# Fitting an antibody to a charged surface on a head-tail adaptor

How does an antibody grip a surface that is comfortable in water? This site on the Eubacterium head-tail adaptor protein mixes acidic and basic side chains with scattered hydrophobic ones, mostly on loops and strands. Covering polar groups costs them their water, and a binder has to offer suitable partners in exchange.

The target sequence: MPISKRPQNEALFNDGVLTVCAVVKNRITRTKVDRLRYGEKTVGFNRFFGAKAADINVDSVLRLPRHPELSQDDILIMDGVQYRIVLLQRKDTAPLSYDATIERQIPPKVDEREELL

The starting antibody Fv: VH: QVQLVESGGGVVRPGRSLRLSCAASGFTFSSHSMNWVRQAPGKGLEWVAYIDSYGYLKYYRDSVKGRFTISRDDSKNTLYLQMNSLRTEDTAVYYCARRIPPGGITGWDYQALVVWGLGTTVTVSS VL: DIVMTQSPLSLSVTPGEPASISCRSSQSLQYYNGKNALDWYLQKPGHSPQLLIYLASNRASGVPDRFSGSGSGTEYTLKISRVEAEDVGVYYCMQDLGMPITFGQGTKLEIK

This is the structural model for those sequences.
């Protein structure tokens, strides 16, 4: 069985998509990027260990493409759950990426987006 | 009313180029990502390309990477697909499509491909 | 790429009778919060596709309640409780978890 050969520093964004939202005055005001692909660098704790049944606030590290609109002040939304970015680190991968340390946003910010029609 | 209208299809020989256009109206085009989806005659649906509202993130299906370029001109409310080095397997009806919340506006984050254009036909044959 | 496999590929149904279409994915379609990124479309003859079901089980706006979706993980089903003449067309499942977005092969539904 051949072993997959990937270049060093290759970034993969195959674990899902999320929405990046702008925050103004502590409120979500608009969608910046509606389908940002991500890779999980931390083992998929919520998928693997059933953390959603325990409703725990788990820090995760996601690998994100180096999108110019992405800012540490943005809220990330995955399936209706808001996450704040604790730390956004540039990585010199191919393609260029960020490592984003995230945690669940508690309490959720008021979501004022009405532009979706 | 929200509308997407594709144009620019035609009959061309392999190796040639075409540029498809998708004219948008009835919504704020610059605020939305856009997609191209195609359907070969008698075949199923096949996603082709995506462009975000900023025009920065572009994704392509593997079979068109390097040959097709998705772009947008927000001043003209128009999405484009530049198709170079066309092959017979690119023969299809091409739709542009836009995501919106499928159950109405309630602050849900999920957006689905709800708004589709009428399609434009591309035929690549010798 | 996530491969989507539909069965049957063709279905002939007497009006008023139920119909069932299966869709299998090559990997789980679950988001972090357990919702399943599986949408169902109908393409009526001569028309663009229209969304029927999103996130495996939710009817899109305007879709009659005779349509229902179920399933999770890698196995999904679309059911029509009583087929009507207007239901003729090709049904597609689509995964919406990642990129590239991928569709099943389609199931053609005809009236017998």
């Amino acid at each position: 069985m051949p072993i997959s050969k990937r270049p060093q520093n290759e970034a993969l964004f195959n674990d899902g998509v999320l929405t990046v939202c702008a925050v103004v005055k502590n409120r979500i005001t608009r969608t910046k990027v509606d389908r940002l692909r991500y890779g999980e660098k931390t083992v998929g704790f919520n998928r693997f260990f059933g953390a959603k049944a325990a409703d725990i606030n788990v820090d995760s590290v996601l690998r994100l493409p180096r999108h110019p609109e992405l800012s540490q002040d943005d809220i990330l939304i995955m399936d209706g759950v808001q996450y704040r970015i604790v730390l956004l680190q540039r990585k010199d991968t191919a393609p260029l990426s960020y490592d984003a340390t995230i945690e669940r946003q508690i309490p959720p910010k008021v979501d004022e987006r009405e532009e979706l029609l | 009313q929200v509308q997407l209208v594709e144009s620019g299809g035609g009959v061309v020989r392999p190796g040639r180029s075409l540029r498809l256009s998708c004219a948008a109206s009835g919504f704020t085009f610059s605020s939305h990502s856009m997609n191209w989806v195609r359907q070969a005659p008698g075949k199923g649906l096949e996603w082709v390309a995506y462009i975000d509202s900023y025009g920065y993130l572009k994704y392509y299906r593997d079979s068109v990477k390097g040959r097709f370029t998705i772009s947008r001109d927000d001043s003209k409310n128009t999405l484009y697909l530049q198709m170079n080095s066309l092959r017979t397997e690119d023969t299809a009806v091409y739709y542009c499509a836009r995501r919106i919340p499928p159950g109405g506006i309630t602050g849900w984050d999920y957006q689905a491909l709800v708004v589709w254009g009428l399609g434009t036909t591309v035929t690549v044959s010798s | 790429d996530i491969v989507m496999t539909q069965s049957p590929l063709s279905l002939s149904v007497t009006p008023g009778e139920p119909a069932s279409i299966s869709c299998r994915s090559s990997q789980s379609l679950q988001y972090y919060n357990g919702k399943n990124a599986l949408d169902w479309y109908l393409q009526k003859p001569g028309h663009s596709p229209q969304l029927l079901i999103y996130l495996a089980s939710n009817r899109a706006s305007g879709v009659p309640d005779r349509f229902s979706g179920s399933g999770s993980g890698t196995e999904y089903t679309l059911k029509i409780s009583r087929v009507e003449a207007e239901d003729v067309g090709v049904y597609y499942c689509m995964q919406d978890l990642g990129m590239p977005i991928t569709f099943g092969q389609g199931t053609k539904l005809e009236i017998k």

All structures and outcomes here are computational predictions, presumably reasonable guesses rather than measured results. Numbering runs sequentially along each chain. Antibody residues are marked heavy or light, and all others belong to the target. Each trial modifies the baseline, the best design so far, and its mutations are kept only if it comes out ahead.

## The heavy chain around His67 and Leu116

What happens with heavy H32V and Y54N? Heavy His32 rests against Leu116, while heavy Tyr54 covers His67, Pro68 and Glu69. The pair is strongly disfavored by the calculation, which finds no reliable binding position. Replacing both rings with smaller groups probably removes too much packing surface.

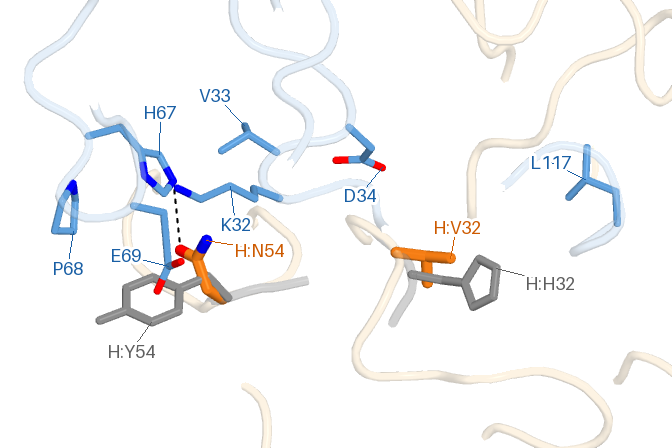
Heavy Y54N and H32V near target His67, Pro68, Glu69 and Leu117, with old side chains gray, new ones orange and target residues blue. In every panel, a dashed line is a polar contact in that particular model; the description keeps to bonds found in a majority of the models.

How about heavy S31R with P101S? Heavy Ser31 has no steady partner, and heavy Pro101 lies against Leu116. Predicted affinity rises, and both mutations join the baseline. The new contacts hardly explain it: the arginine sits near the like-charged Arg30, and the serine only grazes Glu115. The benefit may come from a shift in pose, in which heavy Tyr59 hydrogen-bonds to the Arg35 backbone and light Met99 meets the same residue.

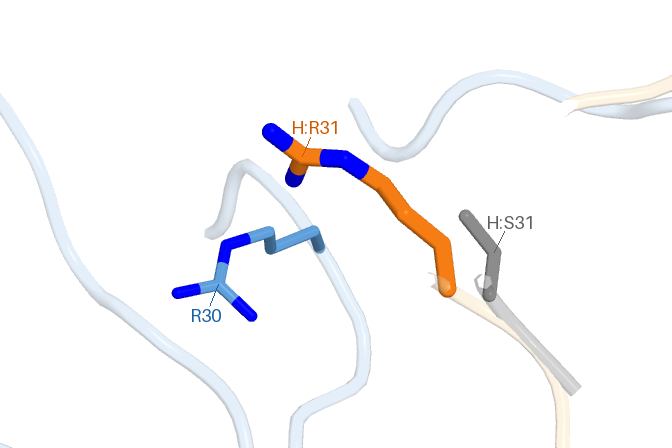
Heavy S31R beside target Arg30.

What do heavy Y54W and W108N do together? Heavy Tyr54 now touches Lys32, Val33, His67 and Glu69, and heavy Trp108 leans on Arg113. This variant comes out ahead in the prediction and becomes the baseline. Heavy Trp54 keeps His67 and Glu69 and hydrogen-bonds to the Lys32 backbone, as heavy Ser53 stops doing so. Heavy Asn108 only brushes Gly80 and Arg113, but its smaller size may make room for heavy Asp109, which gains a salt bridge to Arg113 and contact with Thr19 and Ile77.

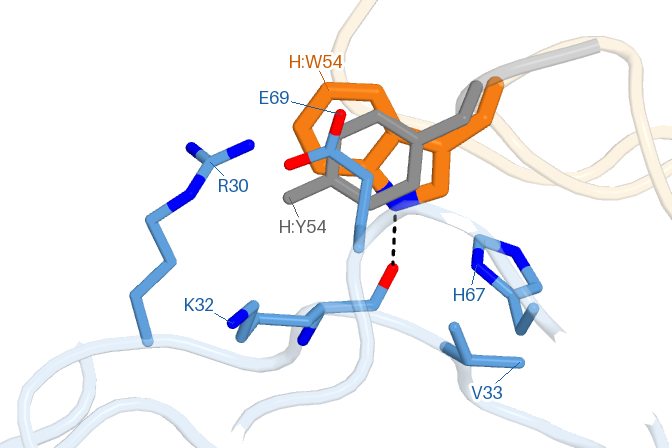
Heavy Y54W among target Lys32, Val33, His67 and Glu69.

Where do heavy L57Y and light Y31L lead? Heavy Leu57 nestles against Leu36 and His67, and light Tyr31 against Asp79. The design finishes far behind in the prediction, without a dependable pose. A bulky, polar-tipped ring may fit poorly beside Leu36, though either mutation could be responsible.

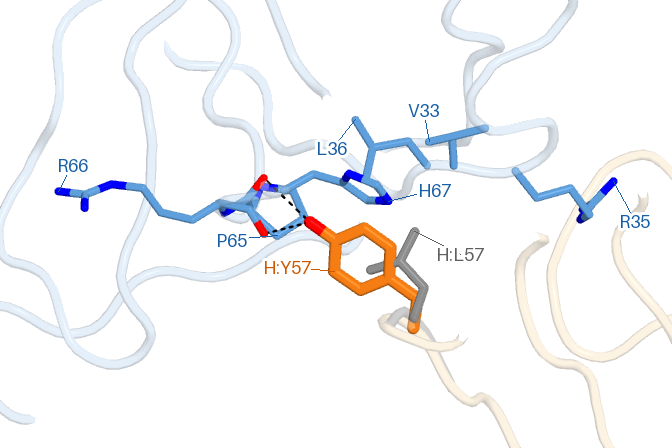
Heavy L57Y near target Leu36, Pro65 and His67.

And if light Y31L is paired with heavy L57F, changing the same contacts with Asp79, Leu36 and His67? Predicted affinity falls below the baseline. Heavy Phe57 retains both partners and adds Pro65, and light Leu31 still reaches Asp79, but packing is lost between heavy Tyr59 and Arg35 and between heavy Asp109 and Ile77. Only a hydroxyl separates this variant from the previous one, so that group probably accounts for the earlier, steeper drop.

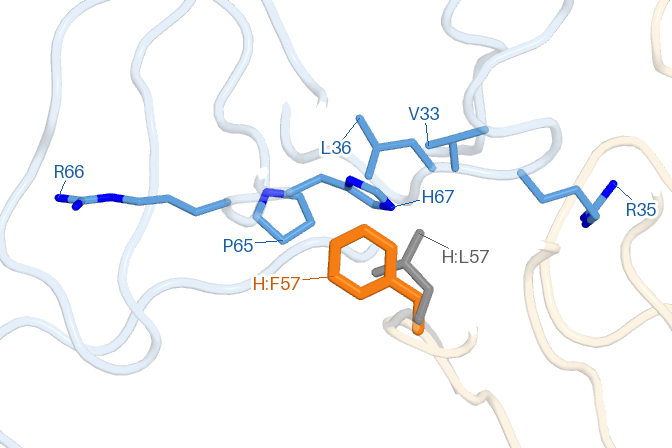
Heavy L57F alongside target Leu36, Pro65 and His67.

What follows from heavy H32W plus Y56S? Heavy His32 touches Leu116, while heavy Tyr56 spans Arg66, His67 and Pro68 and hydrogen-bonds to the Arg66 backbone. The calculation strongly disfavors the pair and cannot place the antibody with confidence. Serine is probably too short to do the tyrosine's job, and tryptophan may crowd Leu116.

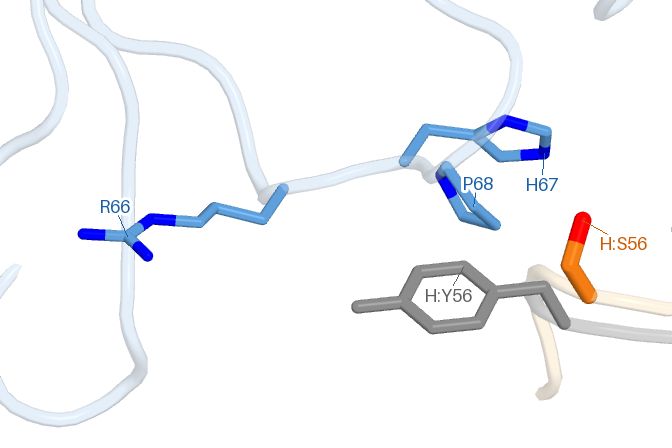
Heavy Y56S next to target Arg66, His67 and Pro68.

## Heavy CDR3 and the target's tail

How do heavy R98F and G107W fare? Heavy Arg98 skims Leu116 and Leu117, and heavy Gly107 just reaches Asp111. Predicted affinity falls sharply. The phenylalanine scarcely meets Leu117, and the tryptophan finds no steady partner. The antibody shifts, perhaps to accommodate the bulk, and although light Asn33 gains a hydrogen bond to Asp79, heavy Tyr50 loses its hold on Asp34 and Arg35.

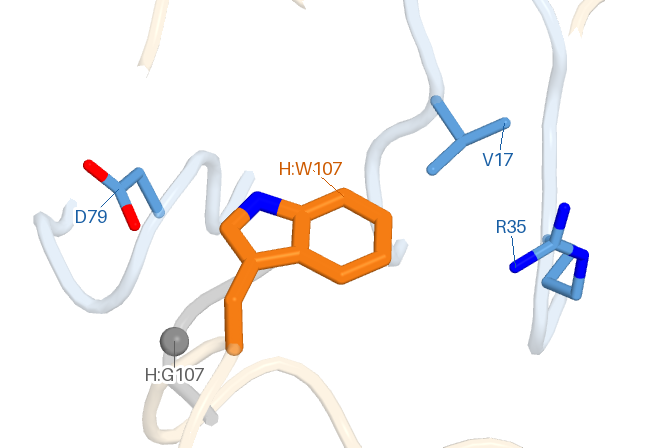
Heavy G107W with target Val17, Arg35 and Asp79, the old binder overlaid on the new pose.

What about heavy G104Y with light Y32L? Heavy Gly104 pairs backbone to backbone with Arg113. Light Tyr32 hydrogen-bonds to the backbones of Arg47 and Asp79 and lies against Asp79 and Val81. The variant comes out far behind in the prediction. Heavy Tyr104 still bonds to Arg113, but light Leu32 ends up by Asp15, Tyr38, Glu40 and Asn46. In this altered pose, heavy Ser33 and heavy Tyr50 both lose hydrogen bonds to Asp34, a likely part of the cost.

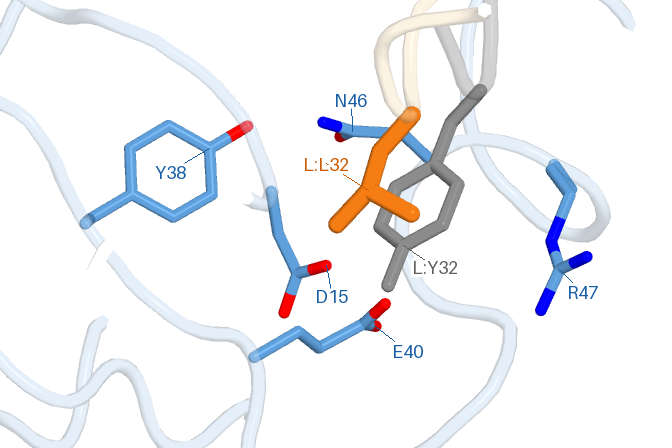
Light Y32L with target Asp15, Tyr38, Glu40 and Asn46, the old binder overlaid on the new pose.

Does one extra carbon apiece matter, as in heavy S33T and D109E? Heavy Ser33 hydrogen-bonds to Asp34, and heavy Asp109 pairs with Arg113 while touching Thr19 and Ile77. The combination is heavily disfavored by the calculation, and no convincing pose emerges. Since the functional groups are preserved, size or reach seems to matter at one or both positions.

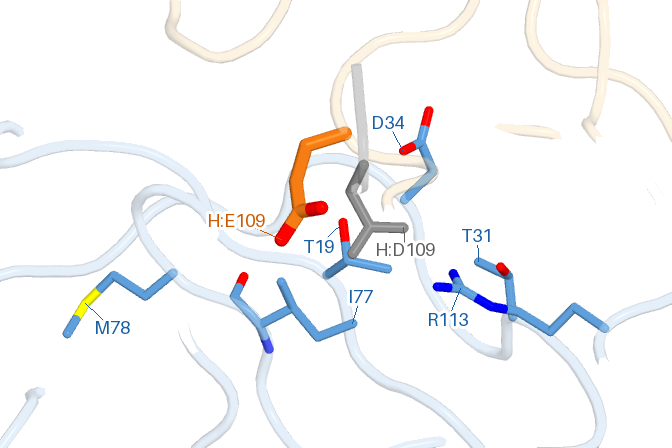
Heavy D109E near target Thr19, Ile77 and Arg113.

What comes of replacing glycines through heavy G26R and G103P? Heavy Gly26 makes no lasting contact, and heavy Gly103 brushes Arg113, Glu114 and Glu115. Predicted affinity falls steeply. The arginine only grazes Leu117 and the proline Glu115, while heavy Ser101 stops packing against Leu116. Proline may restrict a backbone shape that the loop needs.

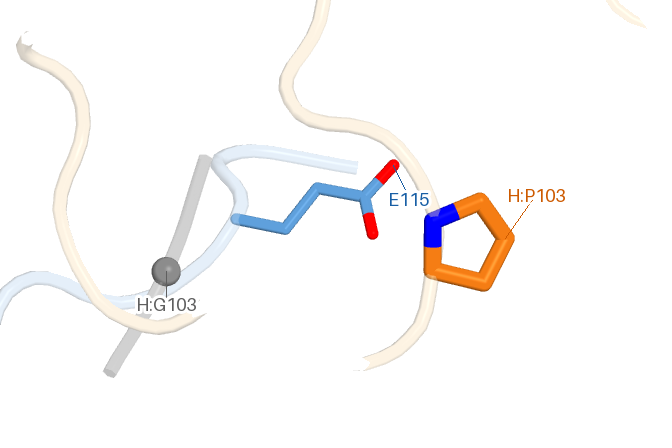
Heavy G103P by target Glu115, the old binder overlaid on the new pose.

## Around Arg35 and Asp79

How does the interface respond to light Y32L with D96E? Light Tyr32 holds Arg47, Asp79 and Val81, while light Asp96 engages Arg35 through a salt bridge and a backbone hydrogen bond. The prediction puts this pair far behind, with no trustworthy pose. Glutamate may overshoot Arg35, but losing the tyrosine could be enough.

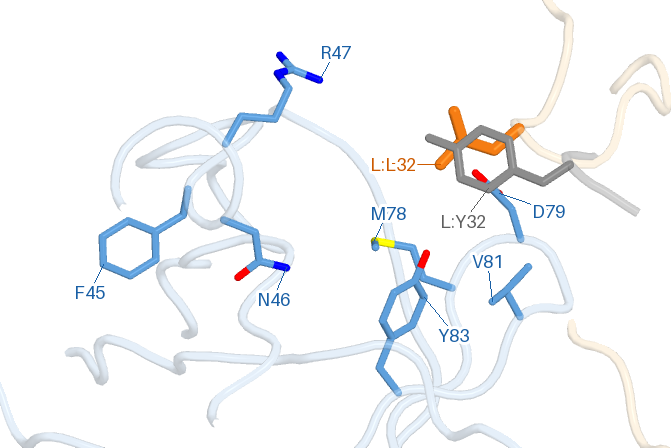
Light Y32L amid target Phe45, Arg47, Asp79 and Val81.

What changes with light G98L and M99Y? The backbone of light Gly98 hydrogen-bonds to Arg35, and light Met99 rests on that same arginine. Predicted affinity rises sharply, and both mutations enter the baseline. Light Leu98 covers Asp15 and Gly16, while light Tyr99 lies against Val17, Arg35 and Arg37 and hydrogen-bonds to Arg35. Heavy Gln111 also gains hydrogen bonds to Thr19 and Arg35. Together, the mutations probably bury more surface while keeping the arginine supplied with polar partners.

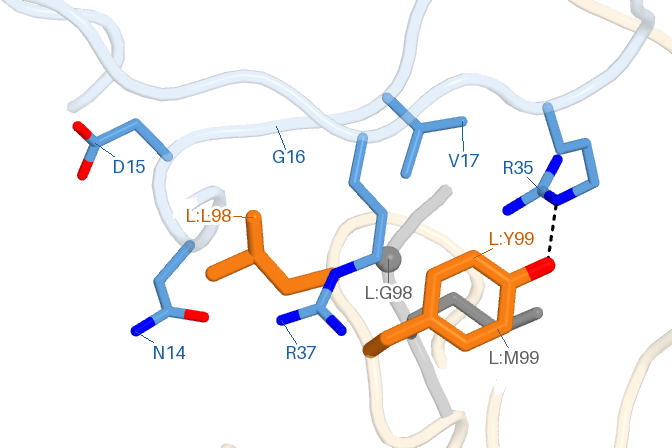
Light G98L and M99Y with target Asp15, Gly16, Val17, Arg35 and Arg37.

What is the effect of light Y31M plus D96F? Light Tyr31 contacts Asp79, and light Asp96 still forms its salt bridge with Arg35. The variant is strongly disfavored by the calculation, leaving its placement uncertain. Phenylalanine cannot balance the arginine's charge, a plausible cause that this trial does not isolate.

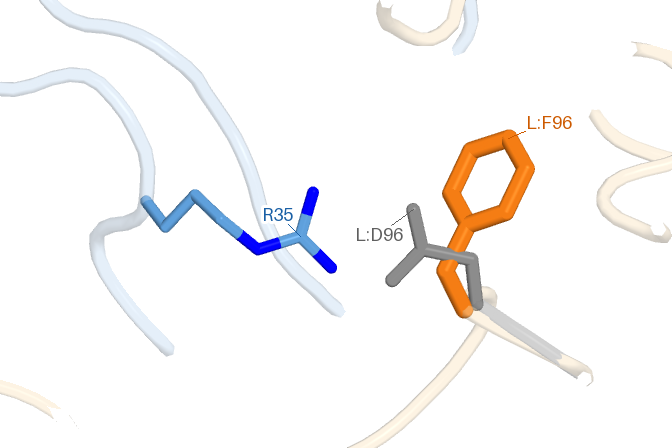
Light D96F beside target Arg35, the variant overlaid on the earlier pose.

Do the added charges of heavy Q111D and light Q27K make a difference? Heavy Gln111 hydrogen-bonds to Thr19, Arg35 and the Asp34 backbone, whereas light Gln27 has no regular partner. There is a large fall in predicted affinity. Neither new residue holds the target, the pose moves, and hydrogen bonds to Leu116 and Leu117 disappear. Aspartate is shorter than glutamine and lacks its donor group, which probably unravels the network.

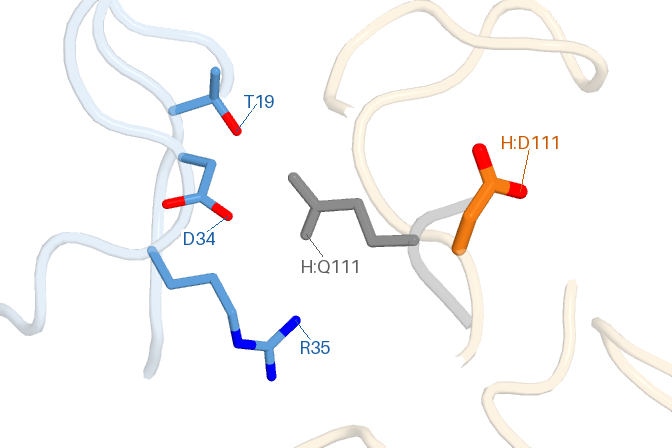
Heavy Q111D near target Thr19, Asp34 and Arg35.

## The tail and the Leu36 patch

What if heavy G103Y and G104N put side chains along the tail? Heavy Gly103 skims Arg113 through Glu115, and heavy Gly104 shares a backbone hydrogen bond with Arg113. The design comes out far behind in the prediction. Heavy Tyr103 packs along that stretch, but heavy Asn104 loses the backbone bond, and heavy Ser101 loses its own to Leu116. Extra side-chain contact apparently cannot replace close backbone pairing.

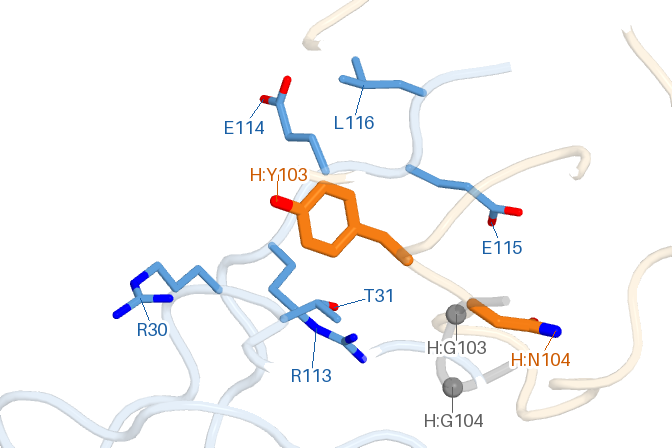
Heavy G103Y and G104N along target Arg113 to Leu116, the old binder overlaid on the new pose.

How do heavy L57H and R98Y compare with the baseline? Heavy Leu57 touches Leu36 and His67, and heavy Arg98 now hydrogen-bonds to the Leu117 backbone. The mutations are disfavored by a wide margin in the calculation, which settles on no reliable pose. Every variant with a ring at either position has trailed, suggesting a poor fit, though each carries a second mutation.

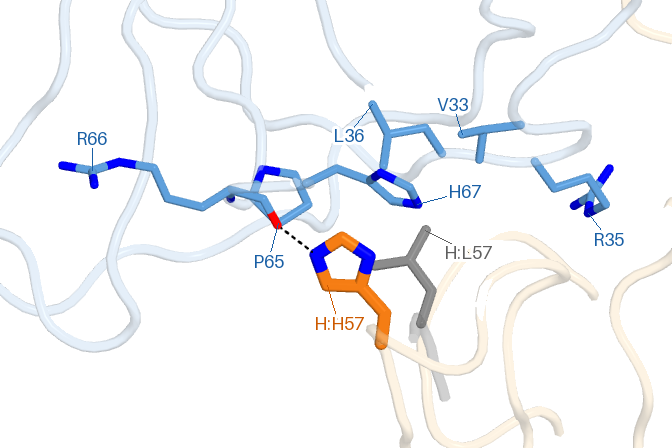
Heavy L57H near target Leu36, Pro65 and His67.

## What this surface asks of a binder

The best design carries heavy S31R, Y54W, P101S and W108N with light G98L and M99Y. It comes out far ahead of the start in the prediction, with a confidently modelled interface.

Its sequence: VH: QVQLVESGGGVVRPGRSLRLSCAASGFTFSRHSMNWVRQAPGKGLEWVAYIDSWGYLKYYRDSVKGRFTISRDDSKNTLYLQMNSLRTEDTAVYYCARRISPGGITGNDYQALVVWGLGTTVTVSS VL: DIVMTQSPLSLSVTPGEPASISCRSSQSLQYYNGKNALDWYLQKPGHSPQLLIYLASNRASGVPDRFSGSGSGTEYTLKISRVEAEDVGVYYCMQDLLYPITFGQGTKLEIK

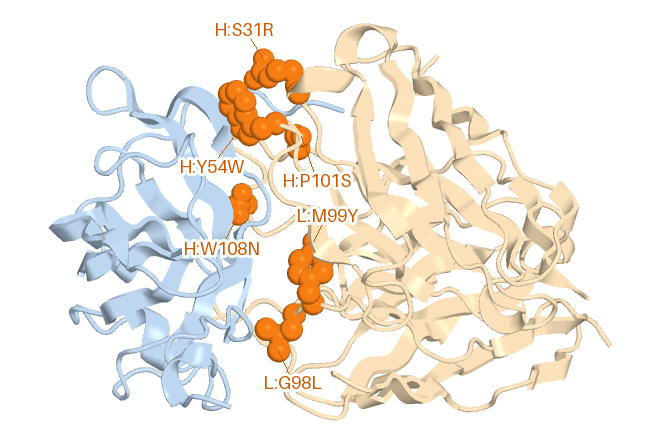
The whole final complex, with the target pale blue, the binder pale orange and side chains that differ from the start as orange spheres.

The predictions favor surrounding Arg35 with complementary partners: a short acid at light 96, a hydrogen-bonding ring at light 99 and a long amide at heavy 111, with light Leu98 covering the nearby strand. Next door, Asp34 takes hydrogen bonds from heavy Ser33 and heavy Tyr50.

Around His67, they favor aromatic residues that can bond to backbone at heavy 54 and 56, and leucine at heavy 57. Around Asp79, they favor tyrosines at light 31 and 32. The tail is held largely through its backbone, by heavy Arg98, heavy Ser101 and heavy Gly104.

The predictions argue against replacing the glycines at heavy 103, 104 and 107, putting rings at heavy 57 or 98, shrinking the aromatics near His67 and Asp79, or resizing established polar contacts. Because the mutations come in pairs, these preferences are firmer for combinations than for any single residue.